Biochemist: Which surface of the target, aspartate 1-decarboxylase, does this antibody Fv cover?

The target sequence is: MRIMLKSKIHRATVTEANVNYIGSITVDKVLMEKADILPGEKVMVVDNTNGNRLETYVLEGEENSGVICMNGGSAHLVNSGDLITLLAFEVTDEIKEPKKIIVDENNKFLKYL

The starting design is: VH: EVQLVESGGGLVQPGGSLRLSCAASGFDFKLYDMHWVRQAPGKGLEWVGLIRAKTGKTIYDPKFQDRATISADNSKNTAYLQMNSLRAEDTAVYYCARSKALALLYWGQGTLVTVSS VL: DIQMTQSPSSLSASVGDRVTITCRASRDEEFFSNWYQQKPGKAPKVLIYYNDDLSEGVPSRFSGSGSGTDYTLTISSLQPEDFATYYCLQDFGYPYTFGQGTKVEIK

Computed backbone of the complex, before any changes:
């Protein structure tokens, strides 16, 4: 069994970072659907602005809000306004095409990669 | 129609400063990033930085970060580039550009800055 | 920073020729390349954005593609108005970086 890339949200902008919430990342529902990411799914967050990396789980955000909110401990590593990439993986031996998306500066779906 | 008009170019002495304006029209200015790009005579294009008009957030190419300041006045739909400690190498046409979904799709005609003794 | 190495730096071609210009990124980031045309004394004009999307009003003889670190602009049948300098741009991260340009001249 191999760990294979399943989903990628490329160059999203963090809209809020709240250290006082339970650790997670809140993501606009439309982006989750486009990238095949389910609520509670584990993701790696790569901060393209500062180079930090972390793992967390996804909470569903309001549809079409553009929300990308770092919650809890993740907010210590990733600041509001940073560019991030979200990666999701699956355990599989199949070669499948991952769902990779890029978003605009307002976190609206732009294009499949 | 999106229009971007740069102004404020001209002759500047070494060690001096420039302050360029980019007057924008035909779109809701505060919703977009405004970029500055320059081109020395006979040379390629060089990205200087951007401002996100909604938040005032700026990002610069590190080579300019110590001496460039990008700002915006949302009430005037205008972005500005201030550069200090100018040298001959800063002689260039300075363009402003507006991104749409990251890509630099709309460009002004540019304003020439000449740095000469 | 991501460097974009554009090749060739110049080329000579005849009307009707197929022209291919490449950009190679210093890292494989699976990003978009954008392509610009610039004529002397004029601002750059976008031809292609997001690798392969044709900008409004750009003739269909222009096309773009990209894979891994390699991105291309193709002009299928060169026209007299296509003699210009062409630039690629990566915009997936900051700072934005341009290729050094390719001058297309009449043979």
């Amino acid at each position: 069994m191999r760990i294979m890339l399943k989903s990628k949200i490329h160059r999203a902008t963090v809209t809020e970072a709240n250290v006082n919430y339970i650790g997670s990342i809140t993501v606009d529902k439309v982006l989750m659907e486009k990238a095949d990411i389910l609520p509670g799914e584990k993701v790696m967050v790569v901060d393209n602005t500062n180079g930090n990396r972390l793992e967390t789980y996804v909470l569903e955000g309001e549809e079409n809000s553009g929300v990308i909110c770092m919650n809890g401990g993740s907010a210590h590593l990733v600041n509001s306004g940073d560019l991030i990439t979200l990666l999701a993986f699956e355990v599989t031996d199949e070669i499948k095409e991952p769902k990779k998306i890029i978003v605009d500066e307002n976190n609206k779906f732009l294009k499949y990669l | 129609e999106v229009q971007l008009v740069e102004s404020g170019g001209g002759l500047v002495q070494p060690g001096g400063s420039l302050r360029l304006s980019c007057a924008a029209s035909g779109f809701d200015f505060k919703l977009y990033d405004m970029h500055w790009v320059r081109q020395a005579p006979g040379k390629g294009l060089e990205w200087v930085g951007l401002i996100r008009a909604k938040t005032g957030k700026t990002i610069y190419d590190p080579k300019f970060q110590d001496r460039a300041t990008i700002s915006a006045d949302n009430s005037k739909n205008t972005a500005y580039l201030q550069m200090n400690s100018l040298r001959a190498e800063d002689t260039a046409v300075y363009y402003c550009a507006r991104s749409k979904a990251l890509a630099l799709l709309y460009w002004g005609q540019g304003t020439l800055v000449t740095v000469s003794s | 920073d991501i460097q974009m190495t554009q090749s060739p730096s110049s080329l000579s071609a005849s009307v009707g020729d197929r022209v291919t210009i490449t950009c190679r990124a210093s890292r494989d980031e699976e990003f978009f390349s954008n392509w610009y045309q610039q004529k002397p004394g004029k601002a750059p004009k976008v031809l292609i954005y997001y690798n392969d999307d044709l900008s409004e009003g750009v003739p269909s003889r222009f096309s773009g593609s990209g894979s891994g670190t390699d991105y291309t602009l193709t002009i299928s049948s060169l026209q007299p108005e296509d003699f210009a300098t062409y630039y690629c741009l990566q915009d997936f991260g900051y700072p934005y970086t341009f290729g050094q340009g390719t001058k297309v001249e009449i043979k």

Structural biologist: It covers a patch of strands and adjoining loops, where hydrophobic side chains lie among charged ones. All the structures and binding effects I describe are computed predictions, not laboratory measurements. HC and LC mark the binder's heavy and light chains, each numbered sequentially rather than by an antibody scheme. Every trial starts from the template, the best design so far.

Biochemist: How do HC L31->S and LC F92->A together alter recognition of the target?

Structural biologist: Predicted recognition worsens, so the template stays. LC F92 in CDR-L3 rests against target R11 and shares a backbone hydrogen bond with it, while HC L31 in CDR-H1 only grazes target N106. The variant cannot be placed reliably. Losing the ring is a plausible cause, but the trial doesn't separate the mutations.

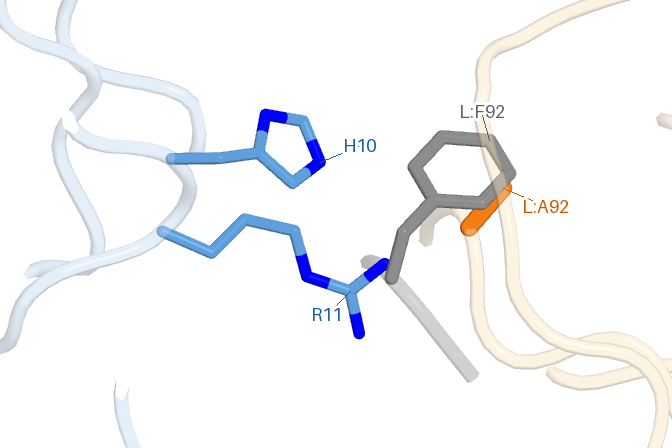
LC F92->A beside target H10 and R11, with the old side chain gray, the new one orange and target residues blue. Throughout, dashed lines are the polar contacts of just the one model drawn; the discussion ignores those that don't recur across predictions.

Biochemist: Is the variant with HC S99->E and HC K100->E worth synthesizing for tighter binding?

Structural biologist: Likely yes: it is predicted to bind better and becomes the template. Both CDR-H3 positions originally brush target E105. HC E100 still does, while HC E99 packs against it despite their like charges. HC L102 gains packing on target D104 and L110 as HC A101 loses it, and HC D33 no longer sits near target E105. These rearrangements may outweigh the new repulsion, though neither mutation can be credited alone.

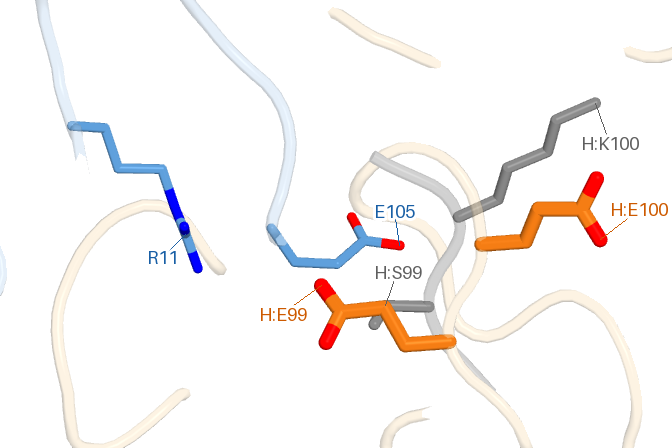
HC S99->E and HC K100->E with target R11 and E105.

Biochemist: Are LC E29->Q and LC Y94->I likely to strengthen binding?

Structural biologist: No, they are predicted to weaken it greatly. In the template, LC E29 in CDR-L1 has a backbone hydrogen bond with target H10, and LC Y94 in CDR-L3 lies against target L83. The variant has no dependable bound position. Glutamine could keep a backbone bond, so I suspect the lost ring, although this pair cannot establish that.

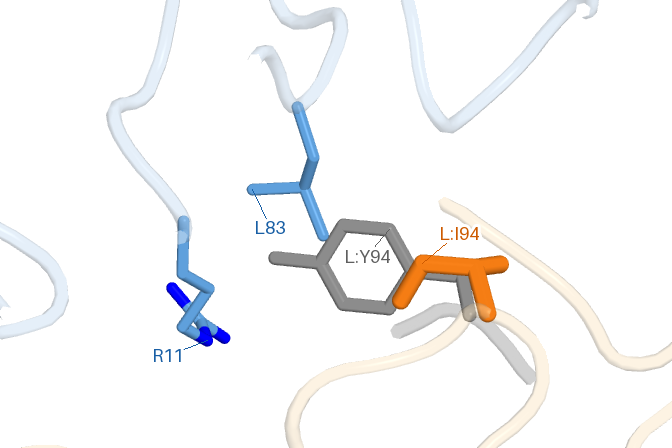
LC Y94->I laid onto the template's pose, with target R11 and L83.

Biochemist: Does the LC G93->A variant lose affinity?

Structural biologist: No, it gains predicted affinity and becomes the template. The CDR-L3 glycine hardly reaches target L83, whereas alanine packs against target N48. Neighbouring LC F92 gives up packing on target R11 for packing and a backbone hydrogen bond with target N48. The added methyl probably fills a small space and may steady the loop.

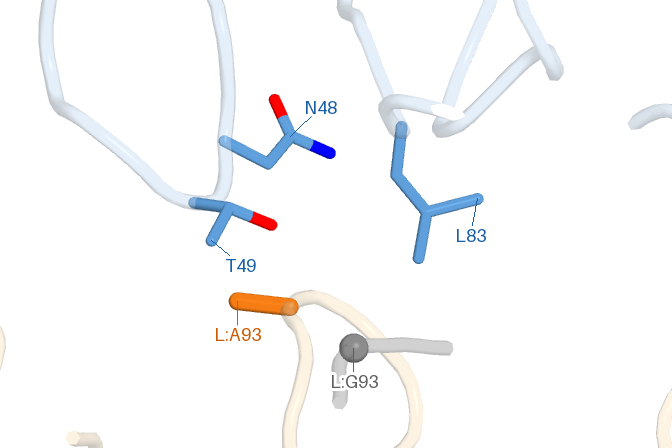
LC G93->A with target N48, T49 and L83.

Biochemist: How would you categorise LC Y96->P?

Structural biologist: As affinity-reducing in the prediction. This CDR-L3 tyrosine hydrogen-bonds to target R11, while proline makes no lasting contact. Proline lacks both the reach and the hydroxyl, which probably accounts for the loss.

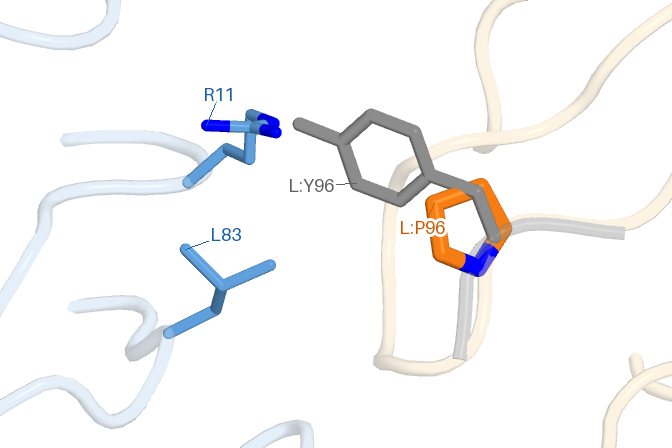
LC Y96->P with target R11 and L83.

Biochemist: Good or bad for binding: LC F31->K?

Structural biologist: Neither, as modelled, so the template stays. The CDR-L1 phenylalanine only skims target H10, and lysine finds no steady partner. There seems to be little for the ring to lose or the charge to gain.

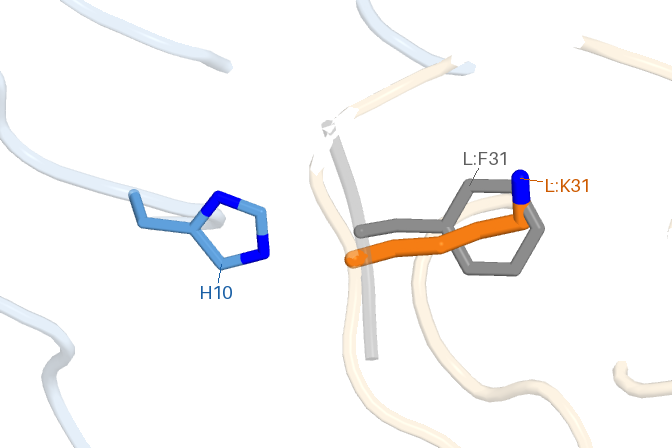
LC F31->K beside target H10.

Biochemist: What do HC L102->F and LC E30->L do to recognition?

Structural biologist: Predicted recognition becomes far worse. HC L102 in CDR-H3 nestles among target R11, I102, D104, E105 and L110, with a backbone hydrogen bond to target E105. LC E30 in CDR-L1 forms salt bridges with target K8 and K100. No reliable complex emerges for the variant. Leucine cannot form those bridges and phenylalanine may fit poorly, so either mutation could be responsible.

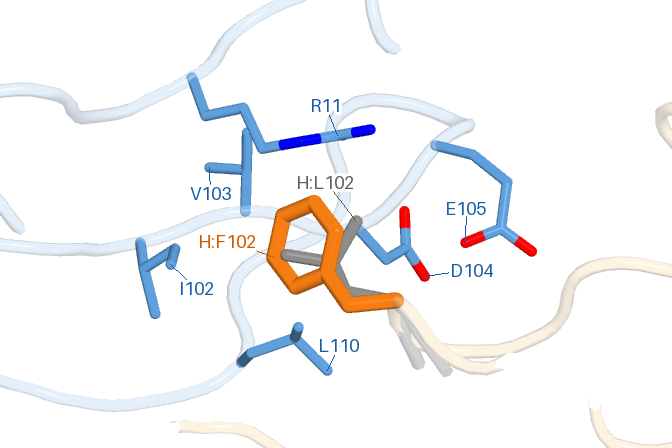
HC L102->F with target R11, I102, D104, E105 and L110.

Biochemist: Would HC L102->Q with LC F31->I be worth making for tighter binding?

Structural biologist: Probably not; computed binding is about the same, and neither is kept. Glutamine retains only the leucine's packing on target R11, but adds a hydrogen bond to the backbone of target V103. HC E99 also gains a salt bridge with target R11, so polar contacts may offset the lost packing. LC I31 merely loses the faint contact with target H10.

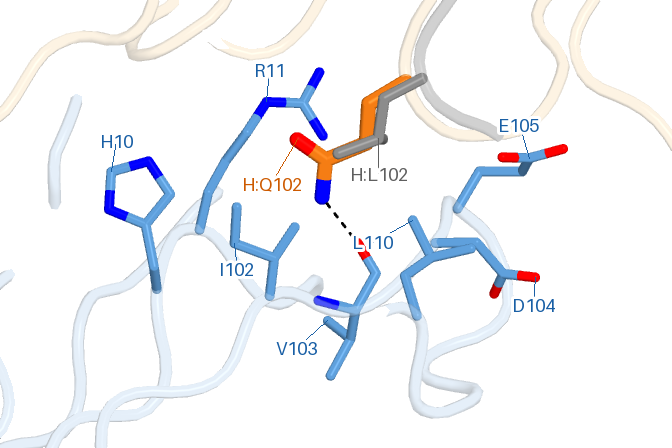
HC L102->Q with target R11, I102, V103 and E105.

Biochemist: Is HC L102->Y likely to strengthen binding?

Structural biologist: No, it is expected to weaken it. Tyrosine still meets target R11 and I102, but loses the leucine's other packing and the backbone bond to target E105. LC Y50 in CDR-L2 also comes away from target L110. The rigid ring seems less suited to this space than a smaller, flexible side chain.

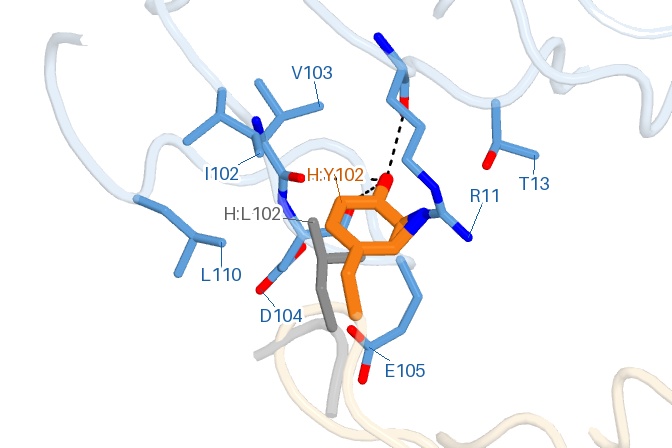
HC L102->Y with target R11, I102, E105 and L110.

Biochemist: Does LC F31->Y cost any affinity?

Structural biologist: No, predicted affinity is preserved, though the template stays. Tyrosine makes no persistent contact where phenylalanine grazed target H10, again suggesting a peripheral position.

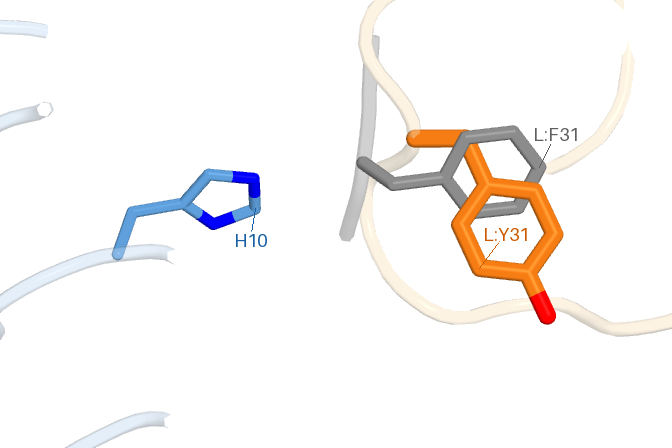
LC F31->Y beside target H10.

Biochemist: Is HC L102->F alone affinity-enhancing, reducing or neutral?

Structural biologist: Strongly affinity-reducing, by prediction. Phenylalanine keeps target I102 and L110 but loses target R11, D104 and E105, including the backbone bond. As with tyrosine here, LC Y50 leaves target L110, so a ring probably disturbs the fit. This mutation could suffice to explain the earlier loss alongside LC E30->L, leaving that mutation's own effect unknown.

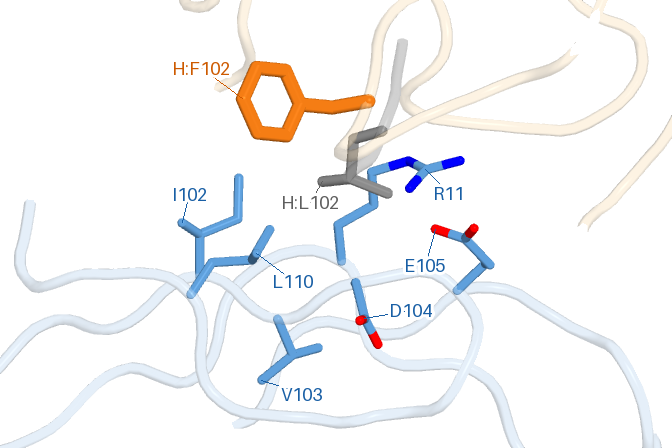
HC L102->F among target R11, I102, D104, E105 and L110.

Biochemist: Is LC Y94->F good or bad for binding?

Structural biologist: Neither in the prediction, so tyrosine stays. Both residues pack against target L83 and have a backbone hydrogen bond with target T49. The hydroxyl appears dispensable.

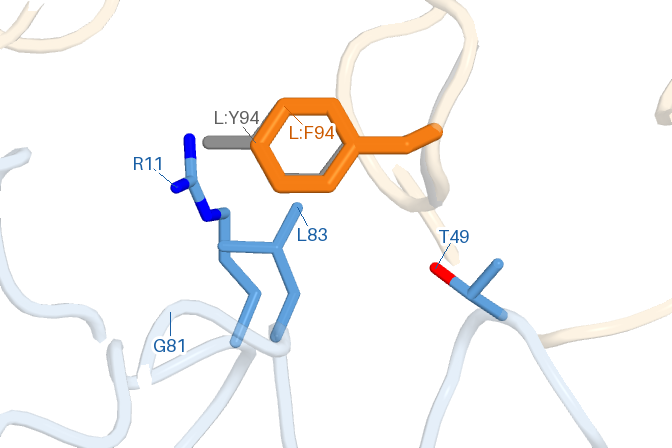
LC Y94->F with target T49, G81 and L83.

Biochemist: How does LC F92->V alter recognition?

Structural biologist: Modelled recognition worsens. Valine keeps the backbone bond to target N48 but loses the ring's packing against target H10 and N48. It is hydrophobic too, but probably too short to span that surface.

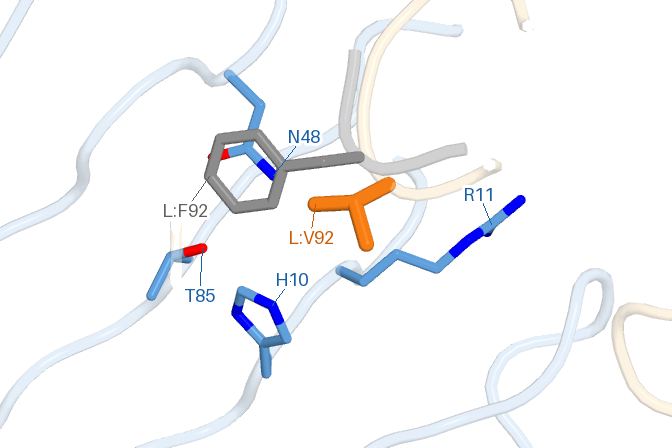
LC F92->V with target H10, R11 and N48.

Biochemist: Should I synthesize HC E100->R with HC L102->P if I want tighter binding?

Structural biologist: No, it is predicted to bind worse. Arginine packs against target E105, which glutamate only brushed, but proline keeps none of the leucine's contacts. Proline has little reach and restricts the backbone, which may outweigh the arginine's contact, although their effects aren't separated.

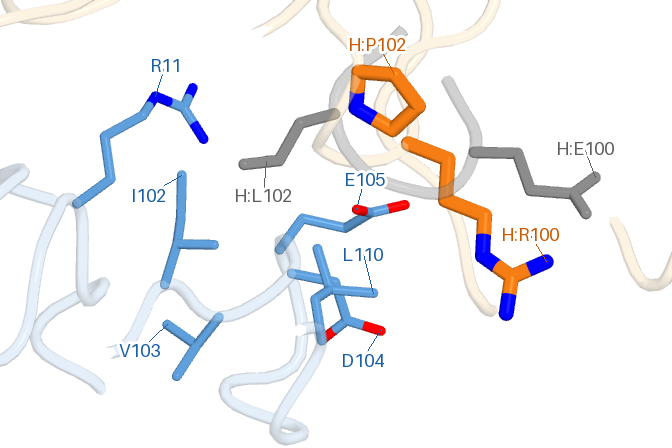
HC E100->R and HC L102->P with target R11, I102, E105 and L110.

Biochemist: Is LC F32->Y likely to tighten binding?

Structural biologist: No, it is predicted to be neutral and isn't kept. This CDR-L1 ring lies against target H10, I102 and L113. Tyrosine loses target L113 but adds a hydrogen bond to target R11, apparently an even trade.

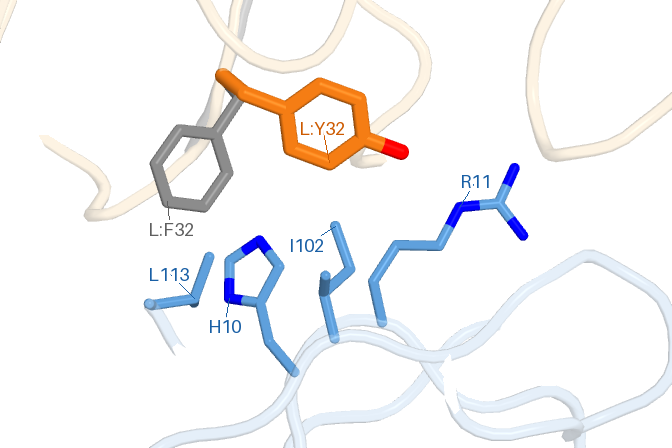
LC F32->Y with target H10, R11, I102 and L113.

Biochemist: Does the variant with only LC Y94->I lose affinity?

Structural biologist: Yes, predicted affinity falls sharply. Tyrosine provides packing on target L83 and the backbone bond with target T49; with isoleucine, the complex is too uncertain to assign contacts. Since phenylalanine is tolerated, a flat ring seems to matter beyond hydrophobicity. This could also explain the loss when it is paired with LC E29->Q.

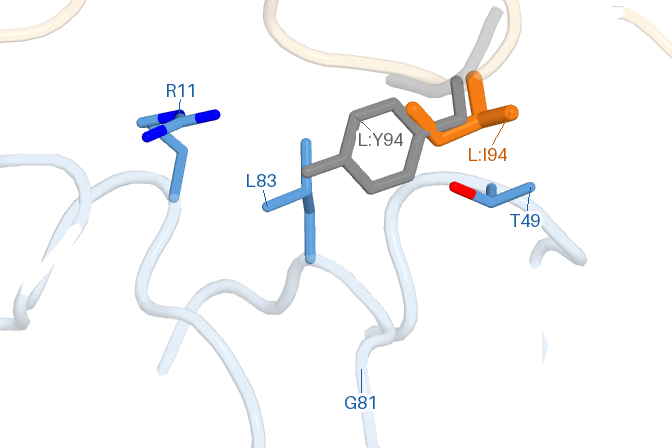
LC Y94->I laid onto the template's pose, with target T49, G81 and L83.

Biochemist: Which category fits HC A103->R?

Structural biologist: Affinity-enhancing, as computed, so it joins the template. Neither alanine nor arginine at this CDR-H3 position touches the target steadily, so the contacts don't explain the gain.

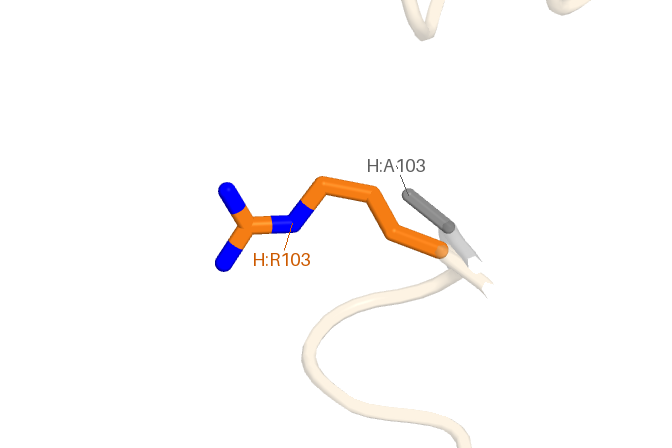
HC A103->R, with no target residue close enough to be drawn.

Biochemist: Which design is best overall?

Structural biologist: The one carrying HC S99->E, HC K100->E, HC A103->R and LC G93->A. It is predicted to bind far better than the start, with a confidently modelled interface.

Its sequence is: VH: EVQLVESGGGLVQPGGSLRLSCAASGFDFKLYDMHWVRQAPGKGLEWVGLIRAKTGKTIYDPKFQDRATISADNSKNTAYLQMNSLRAEDTAVYYCAREEALRLLYWGQGTLVTVSS VL: DIQMTQSPSSLSASVGDRVTITCRASRDEEFFSNWYQQKPGKAPKVLIYYNDDLSEGVPSRFSGSGSGTDYTLTISSLQPEDFATYYCLQDFAYPYTFGQGTKVEIK

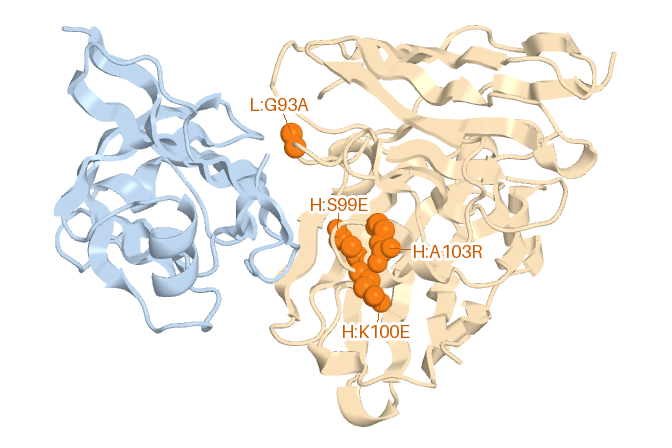
The final complex, with the target pale blue, the binder pale orange and side chains that differ from the start as orange spheres.

Biochemist: What does this target want from a binder?

Structural biologist: The predictions favor an interface carried by CDR-H3 and the light-chain loops. At HC 102 they favor leucine, reaching from target R11 to L110, with glutamine tolerated in the one pairing tried. In CDR-L3 they favor phenylalanine at LC 92 against target H10 and N48, alanine at LC 93, an aromatic ring at LC 94 against target L83, and tyrosine at LC 96 bonding to target R11. They also favor glutamates at HC 99 and 100, taken together, and arginine at HC 103, for less clear reasons.

LC 32 accepts phenylalanine or tyrosine, and LC 31 tolerates varied side chains. The acidic LC E30 pairs with target K8 and K100, LC D53 pairs with target K111, and LC Y50 covers target I102, L110 and K111, though no trial isolates their contributions. The predictions argue against aromatic rings or proline at HC 102, smaller side chains at LC 92, isoleucine at LC 94 and proline at LC 96.